Interviewer: The target is a VHS domain-containing protein from Mesangiospermae.

Target sequence: MDSSRRAVESYWRSRMIDGATSDEDKVTPVYKLEEICELLRSSHVTIVKEVSDFILKRLDHRSPVVKQKALRLIKYAVGKSGVEFRREMQRHSAAVRQLFHYKGQMDSLKGDALNKAVRDTAHETISAIFSEENVRLSSRELLA

Starting minibinder: MEENMSEEEFIIEMAEKNDPKVARFLRRFFENQYFPYGEEEAEEFTEEEIEIFEMYLEYYLEQ

Computed backbone of the complex, before any changes:
Amino acid sequence: MDSSRRAVESYWRSRMIDGATSDEDKVTPVYKLEEICELLRSSHVTIVKEVSDFILKRLDHRSPVVKQKALRLIKYAVGKSGVEFRREMQRHSAAVRQLFHYKGQMDSLKGDALNKAVRDTAHETISAIFSEENVRLSSRELLA
Amino acid sequence: MEENMSEEEFIIEMAEKNDPKVARFLRRFFENQYFPYGEEEAEEFTEEEIEIFEMYLEYYLEQ
Repeated sequence: MDSSRRAVESYWRSRMIDGATSDEDKVTPVYKLEEICELLRSSHVTIVKEVSDFILKRLDHRSPVVKQKALRLIKYAVGKSGVEFRREMQRHSAAVRQLFHYKGQMDSLKGDALNKAVRDTAHETISAIFSEENVRLSSRELLA
Repeated sequence: MEENMSEEEFIIEMAEKNDPKVARFLRRFFENQYFPYGEEEAEEFTEEEIEIFEMYLEYYLEQ
């Protein structure tokens, strides 16, 4: 398989993550979240690391809507996308914790509400990444 | 045999006739195996230009 085809496929995986974390008022449909979960479950570890990096990059986007959607995606996926994705999110959890105190620009109509949603979702997401249930499952897989 | 045009070059030449700016990005993409790059030059791509670029990538994958 040539490197050009791999680059194109990588580009489309990036676009999938962008589409699930769009800067739009509409909530990300569950089917987009499930597509990403299926990709993560069915992919080689190098692809899992690549997709994890794409998701984590969305946390750096200037828009609090994009940040919140990326956090919700992580929260949704971390318990159902396999051990490699969970390990990547645990390994890079600092990117989530940095949003605990997020103070972006105040919205002229909504005030601090969008920034608060980022902060609240970050807390929920870190809880999901390190939940006792997910930790127990990870420990059992290590013993196999 | 020796002058066979790669699928990349064929697509780039097709784009040069119709979408010259997009053709430059396709060439850069295939040469660098990467998109977007670029800290030095923030690329000003419109959403329409992105859609056209993606159409050529879809065509490439179908080959």

Designer: Every structure and outcome here comes from computation, and no affinity is measured.

Interviewer: The first step is F35Y/F53M. Both binder phenylalanines rest against the target's Tyr11. What happens?

Designer: Predicted affinity decreases, and the model cannot place the binder reliably. A buried hydroxyl or the loss of a flat ring could upset the packing around Tyr11. We keep the starting design as the incumbent.

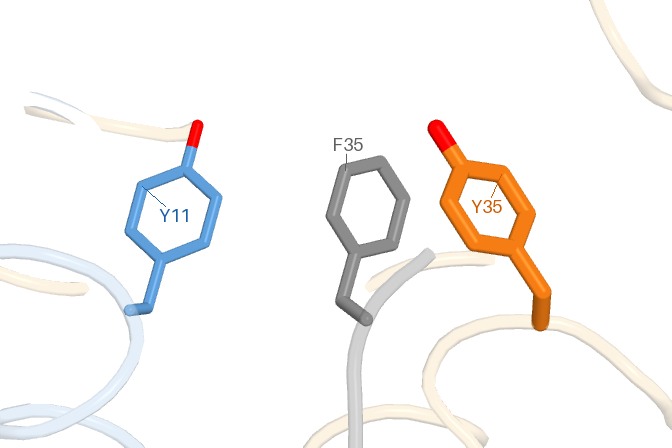
F35Y overlaid near target Tyr11, with old side chains gray, new ones orange and target residues blue. Here and below, any dashes link polar atoms that lie close in one sampled model; some don't hold up in repeat predictions, and the text doesn't count them.

Interviewer: What about L57N/Y60H? In the binder's fourth helix, Leu57 touches target Val8, Tyr11 and Trp12, and Tyr60 touches Ser4, Arg5 and Val8.

Designer: The pair is predicted to diminish binding, and no dependable pose emerges. Polar asparagine probably suits that greasy patch poorly, though histidine may contribute.

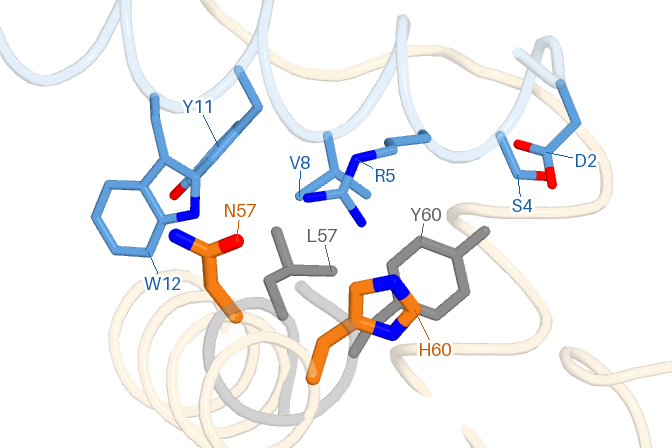
L57N/Y60H overlaid near target Ser4, Arg5, Val8, Tyr11 and Trp12.

Interviewer: And F35V/E54I/L61E? Besides Phe35, this replaces Leu61, which meets target Arg5 and Val8, and Glu54, which lies against Tyr11 and Trp12, hydrogen-bonds to Tyr11 and forms a salt bridge with Arg15.

Designer: That variant is less likely to bind, by the model, and its position is uncertain. Isoleucine cannot make glutamate's polar bonds, and a charge beside Val8 could also be costly.

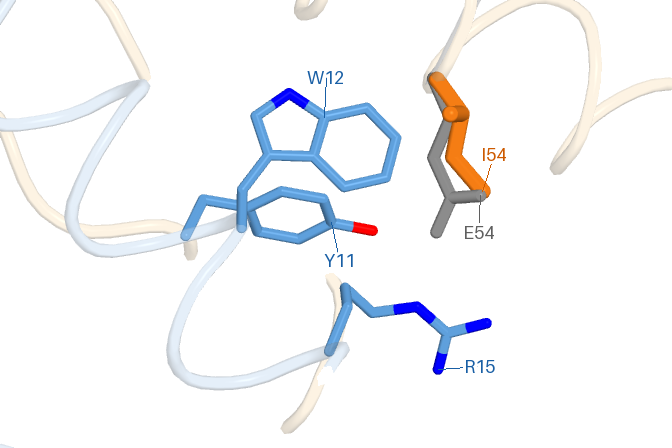
E54I overlaid near target Tyr11, Trp12 and Arg15.

Interviewer: Next is Y37F/G38T/E58N. Tyr37 and Gly38, in the third helix, have no lasting target contact, while Glu58 leans on target Trp12.

Designer: Predicted affinity increases, making this the incumbent. Asn58 still leans on Trp12, and Phe37 and Thr38 make no consistent contact. A small neutral amide may suit the indole better than a carboxylate, but the three changes share the credit.

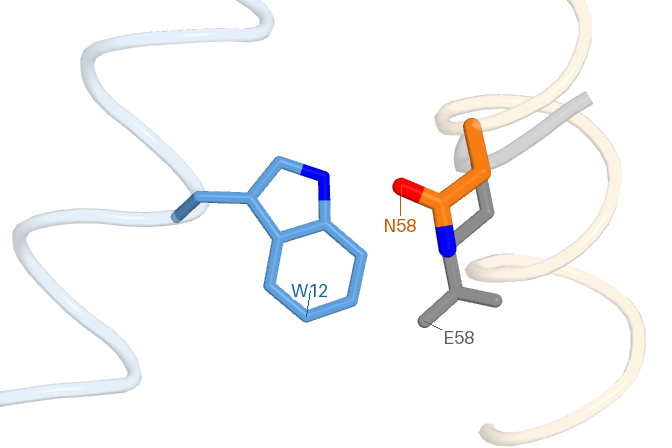
E58N beside target Trp12.

Interviewer: How does N18E/Y60V fare? Asn18 has no regular target partner. Tyr60 covers target Ser4, Arg5 and Val8 and hydrogen-bonds to Arg5's backbone.

Designer: It is more likely to bind, by the model, and we carry both changes forward. Val60 keeps Ser4 and Val8 but gives up Arg5, binder Phe30 loses Val8, and Glu18 gains no partner. The contacts don't explain the gain, though position 60 apparently needs no ring.

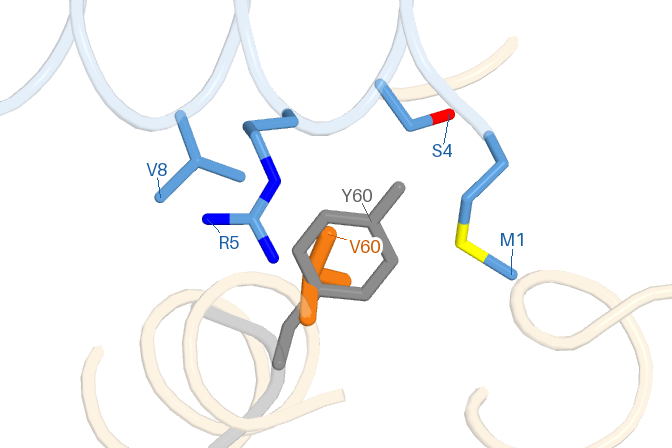
Y60V near target Ser4, Arg5 and Val8.

Interviewer: Then F29V/L61D. Phe29, in the second helix, spans target Ala7, Val8 and Tyr11. Leu61 touches Arg5 and Val8, with a backbone hydrogen bond to Arg5.

Designer: Predicted affinity decreases sharply, with no credible complex. Valine may leave a cavity where the ring sat, and aspartate offers Val8 little nonpolar surface.

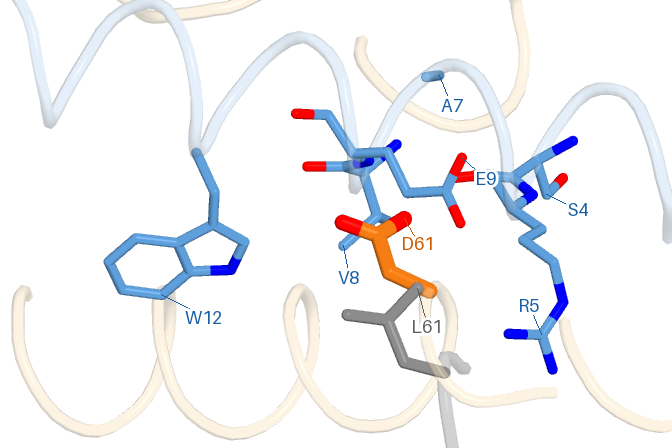
L61D overlaid near target Arg5, Val8 and Glu9.

Interviewer: What of E8G/N58L/L61F? Besides Leu61, it replaces Glu8 and Asn58, which touch and hydrogen-bond to target Ser4 and Trp12, respectively.

Designer: These are predicted to diminish binding, so the incumbent stays. Gly8 bonds to Ser4 through backbone, Leu58 only grazes Trp12, and Phe61 reaches Arg5, Val8 and Glu9. Binder Glu7 gains a salt bridge with Arg5, and Phe30 regains Val8. Losing two hydrogen-bonding side chains may outweigh those additions.

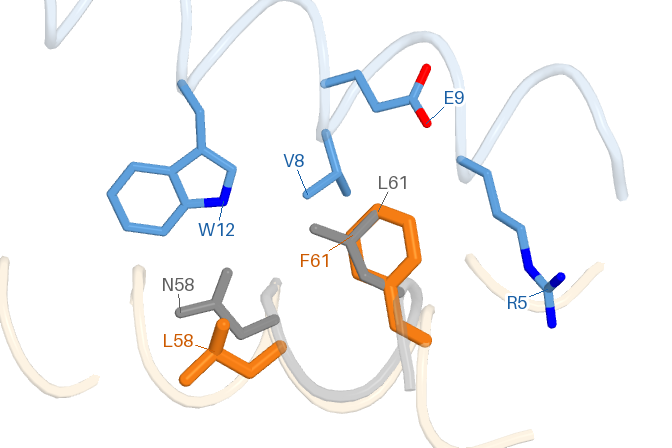
N58L/L61F near target Arg5, Val8, Glu9 and Trp12.

Interviewer: Consider F29Y/E39Y/L61V. Phe29 and Leu61 both contact target Val8, and Glu39 forms a salt bridge with target Arg62.

Designer: The variant is far less likely to bind, by the model, which finds no convincing placement. Glu39's charge is gone, and the other two sites may depend on shape as well as greasiness.

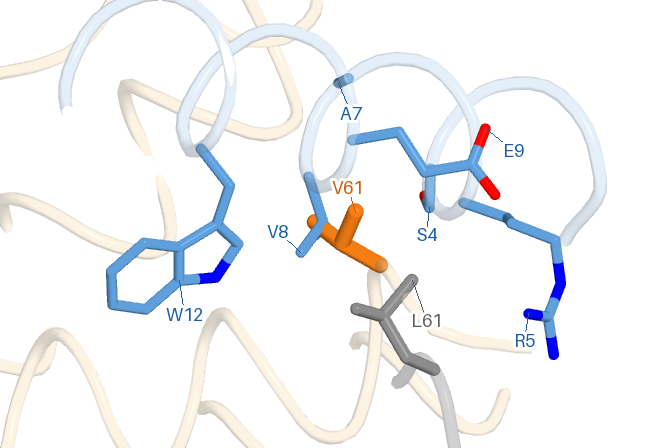
L61V overlaid near target Arg5, Val8 and Glu9.

Interviewer: And E39P/L57F/N58S? Glu39 pairs with target Arg62, Leu57 sits on Val8 and Tyr11, and Asn58 bonds to Trp12.

Designer: A large drop in predicted affinity follows, and the pose is unresolved. Proline could disturb the third helix, phenylalanine could crowd leucine's space, and serine may fall short of Trp12.

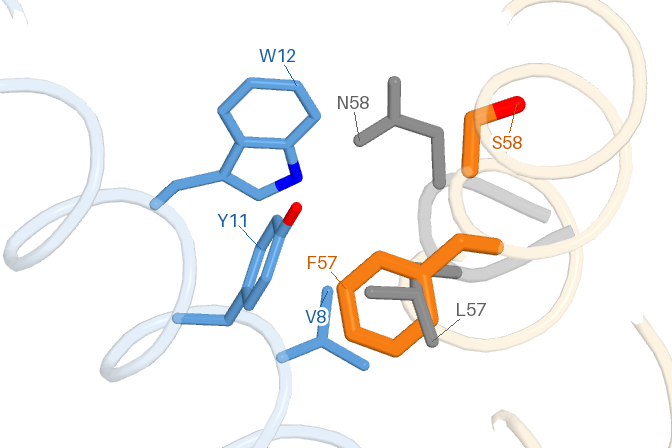
L57F/N58S overlaid near target Val8, Tyr11 and Trp12.

Interviewer: E8V/L57V puts valine in place of Glu8, the partner of target Ser4, and Leu57, on Val8 and Tyr11. How does it do?

Designer: It is predicted to diminish binding greatly, leaving no trustworthy arrangement. Valine's side chain cannot hydrogen-bond to Ser4, and at position 57 it may fill the space less well than leucine.

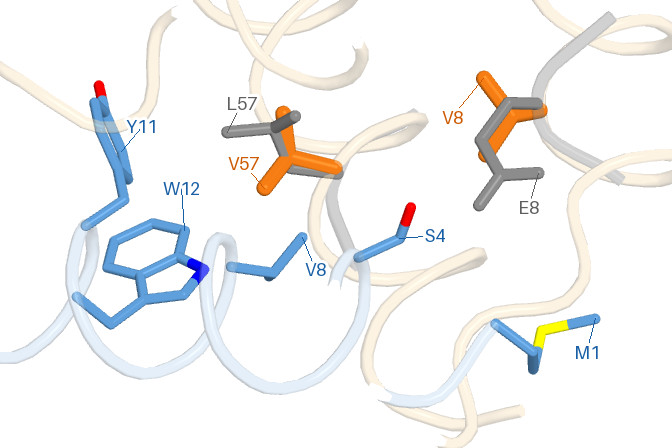
E8V/L57V overlaid near target Ser4, Val8, Tyr11 and Trp12.

Interviewer: Now F29Y/E54D/L57A. All three original residues touch target Tyr11, and Glu54 also pairs with Arg15.

Designer: Predicted affinity decreases steeply, and the binder finds no definite position. Aspartate keeps the charge but may lack the reach, alanine removes nonpolar bulk, and tyrosine adds a hydroxyl at a greasy site. Any of these could be responsible.

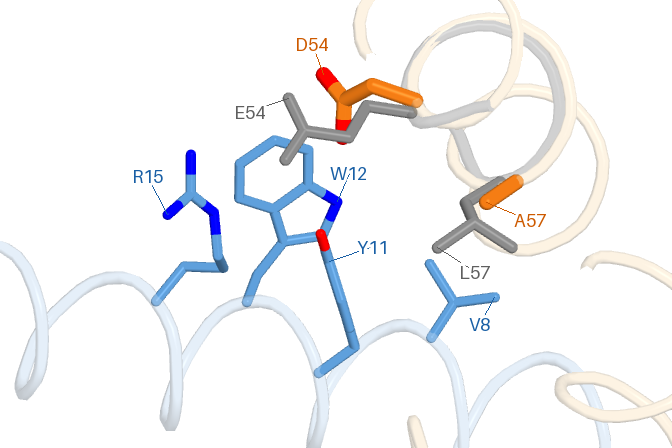
E54D/L57A overlaid near target Val8, Tyr11, Trp12 and Arg15.

Interviewer: What about E40I/E41V? Neither glutamate, both in the third helix, contacts the target consistently.

Designer: This pair is predicted to boost binding greatly and becomes the incumbent. Ile40 makes no lasting contact, and Val41 just brushes target Tyr11. However, binder Pro36 now lies against target Phe54 and Lys57, and Thr38 against Tyr11. Swapping two charges for nonpolar groups may let this stretch settle closer, widening the interface.

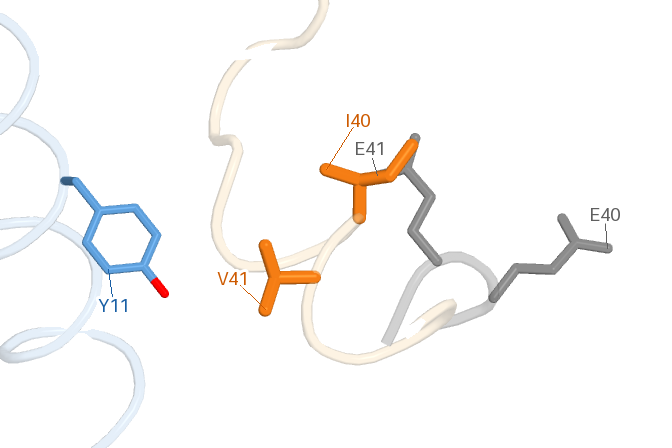
E40I/E41V near target Tyr11, with the earlier binder overlaid.

Interviewer: Next, F30M/P36A/E43D. Phe30 touches target Ser4 and Val8, Pro36 touches Phe54 and Lys57, and Glu43 has no stable partner.

Designer: By the model, it is much less likely to bind, and no clear pose results. Methionine and alanine both replace rigid rings, which could loosen two separate parts of the interface.

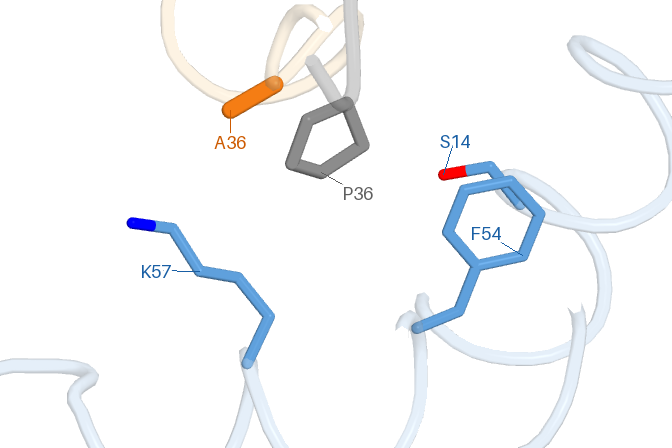
P36A overlaid near target Ser14, Phe54 and Lys57.

Interviewer: And I50W/L57N? Ile50 only skims target Arg15, while Leu57 rests on Val8 and Tyr11.

Designer: Predicted affinity decreases markedly, without a reliable complex. Tryptophan may be too bulky, but every variant replacing Leu57 has lost ground. That suggests leucine's fit matters, although it is never changed alone.

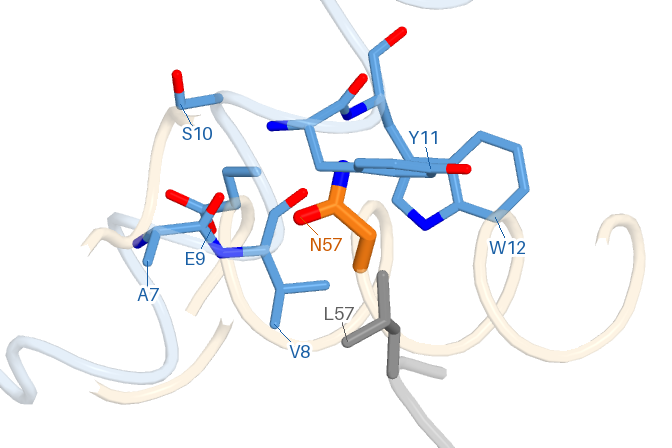
L57N overlaid near target Val8, Tyr11 and Trp12.

Interviewer: How about F10Y/Q33N/I50L? Phe10 and Gln33 have no persistent target contact in the incumbent, and Ile50 skims target Arg15.

Designer: Together they are predicted to boost binding, giving a new incumbent. Tyr10 and Asn33 gain no steady partners, and Leu50 lightly touches Tyr11 and Arg15. Binder Val41 now sits against Tyr11, while Val60 and Gln63 make backbone hydrogen bonds to Arg5. The benefit may come indirectly, from better seating of the helices.

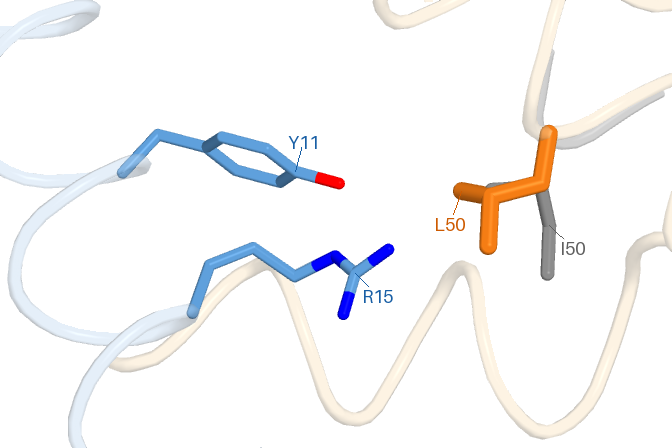
I50L near target Tyr11 and Arg15.

Interviewer: What does Y34G/A42S do? Neither Tyr34, in a loop, nor Ala42, in the third helix, touches the target regularly.

Designer: The result is less likely to bind, by the model, so we drop it. Gly34 grazes target Ala7, Ser42 finds no partner, and binder Leu61 gains contact with Arg5. But binder Phe35 and Pro36 leave target Phe54, and Pro36 also leaves Lys57. Glycine may make that loop too flexible.

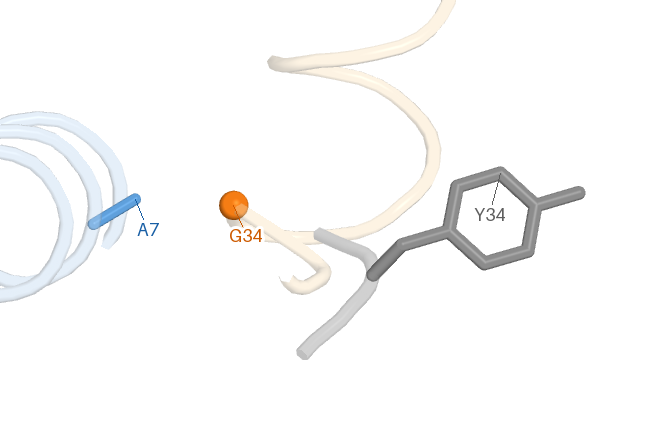
Y34G near target Ala7, with the earlier binder overlaid.

Interviewer: And N4G/D19N? Asn4 and Asp19 are loop residues without steady target contacts.

Designer: They are predicted to diminish binding severely, and the model loses confidence in the pose. Interface contacts offer no explanation; the binder's own fold may be affected.

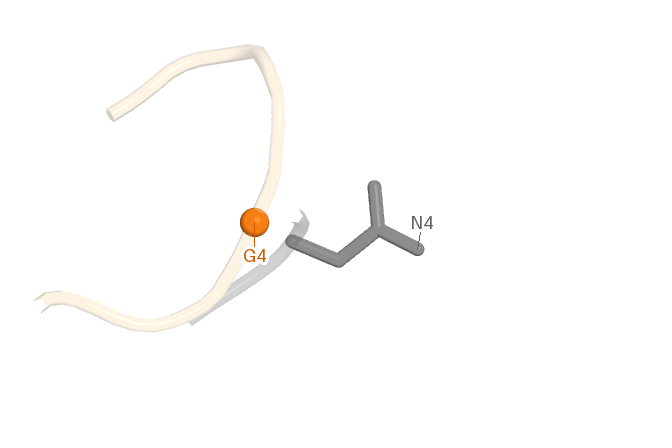
N4G overlaid, with no target residue close enough to draw.

Interviewer: Which design comes out best overall?

Designer: The incumbent carrying F10Y/N18E/Q33N/Y37F/G38T/E40I/E41V/I50L/E58N/Y60V. It is far more likely to bind than the start, by the model, and its predicted interface is confident.

Final sequence: MEENMSEEEYIIEMAEKEDPKVARFLRRFFENNYFPFTEIVAEEFTEEELEIFEMYLNYVLEQ

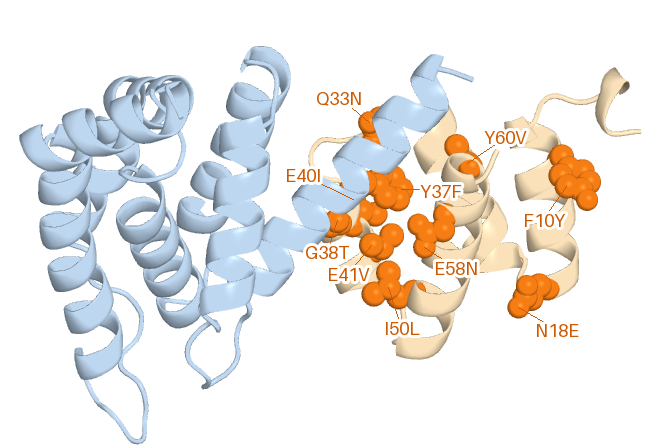
The final complex, with the target pale blue, the binder pale orange and side chains differing from the start as orange spheres.

Interviewer: What does this target want from a binder?

Designer: The predictions favor close-fitting nonpolar side chains over target Val8 and Tyr11. Binder Phe29 and Leu57 touch both, Val60 and Leu61 cover Val8, and Val41 and Phe53 flank Tyr11.

Around that core, they favor well-placed polar partners: binder Glu8 for target Ser4, Asn58 for Trp12, and Glu54 for Tyr11 and Arg15. In the final model, binder Thr38 also hydrogen-bonds to target Ser14 and Asp18, Glu39 pairs with target Lys57, and Phe35 and Pro36 extend the packing to target Phe54.

They lean toward nonpolar residues at binder positions 40 and 41. They disfavor resizing Phe29, Leu57 or Leu61, making those sites polar, removing Glu54's charge or reach, and loosening the loop around Pro36. Since every step combines changes, each single-position preference remains an inference.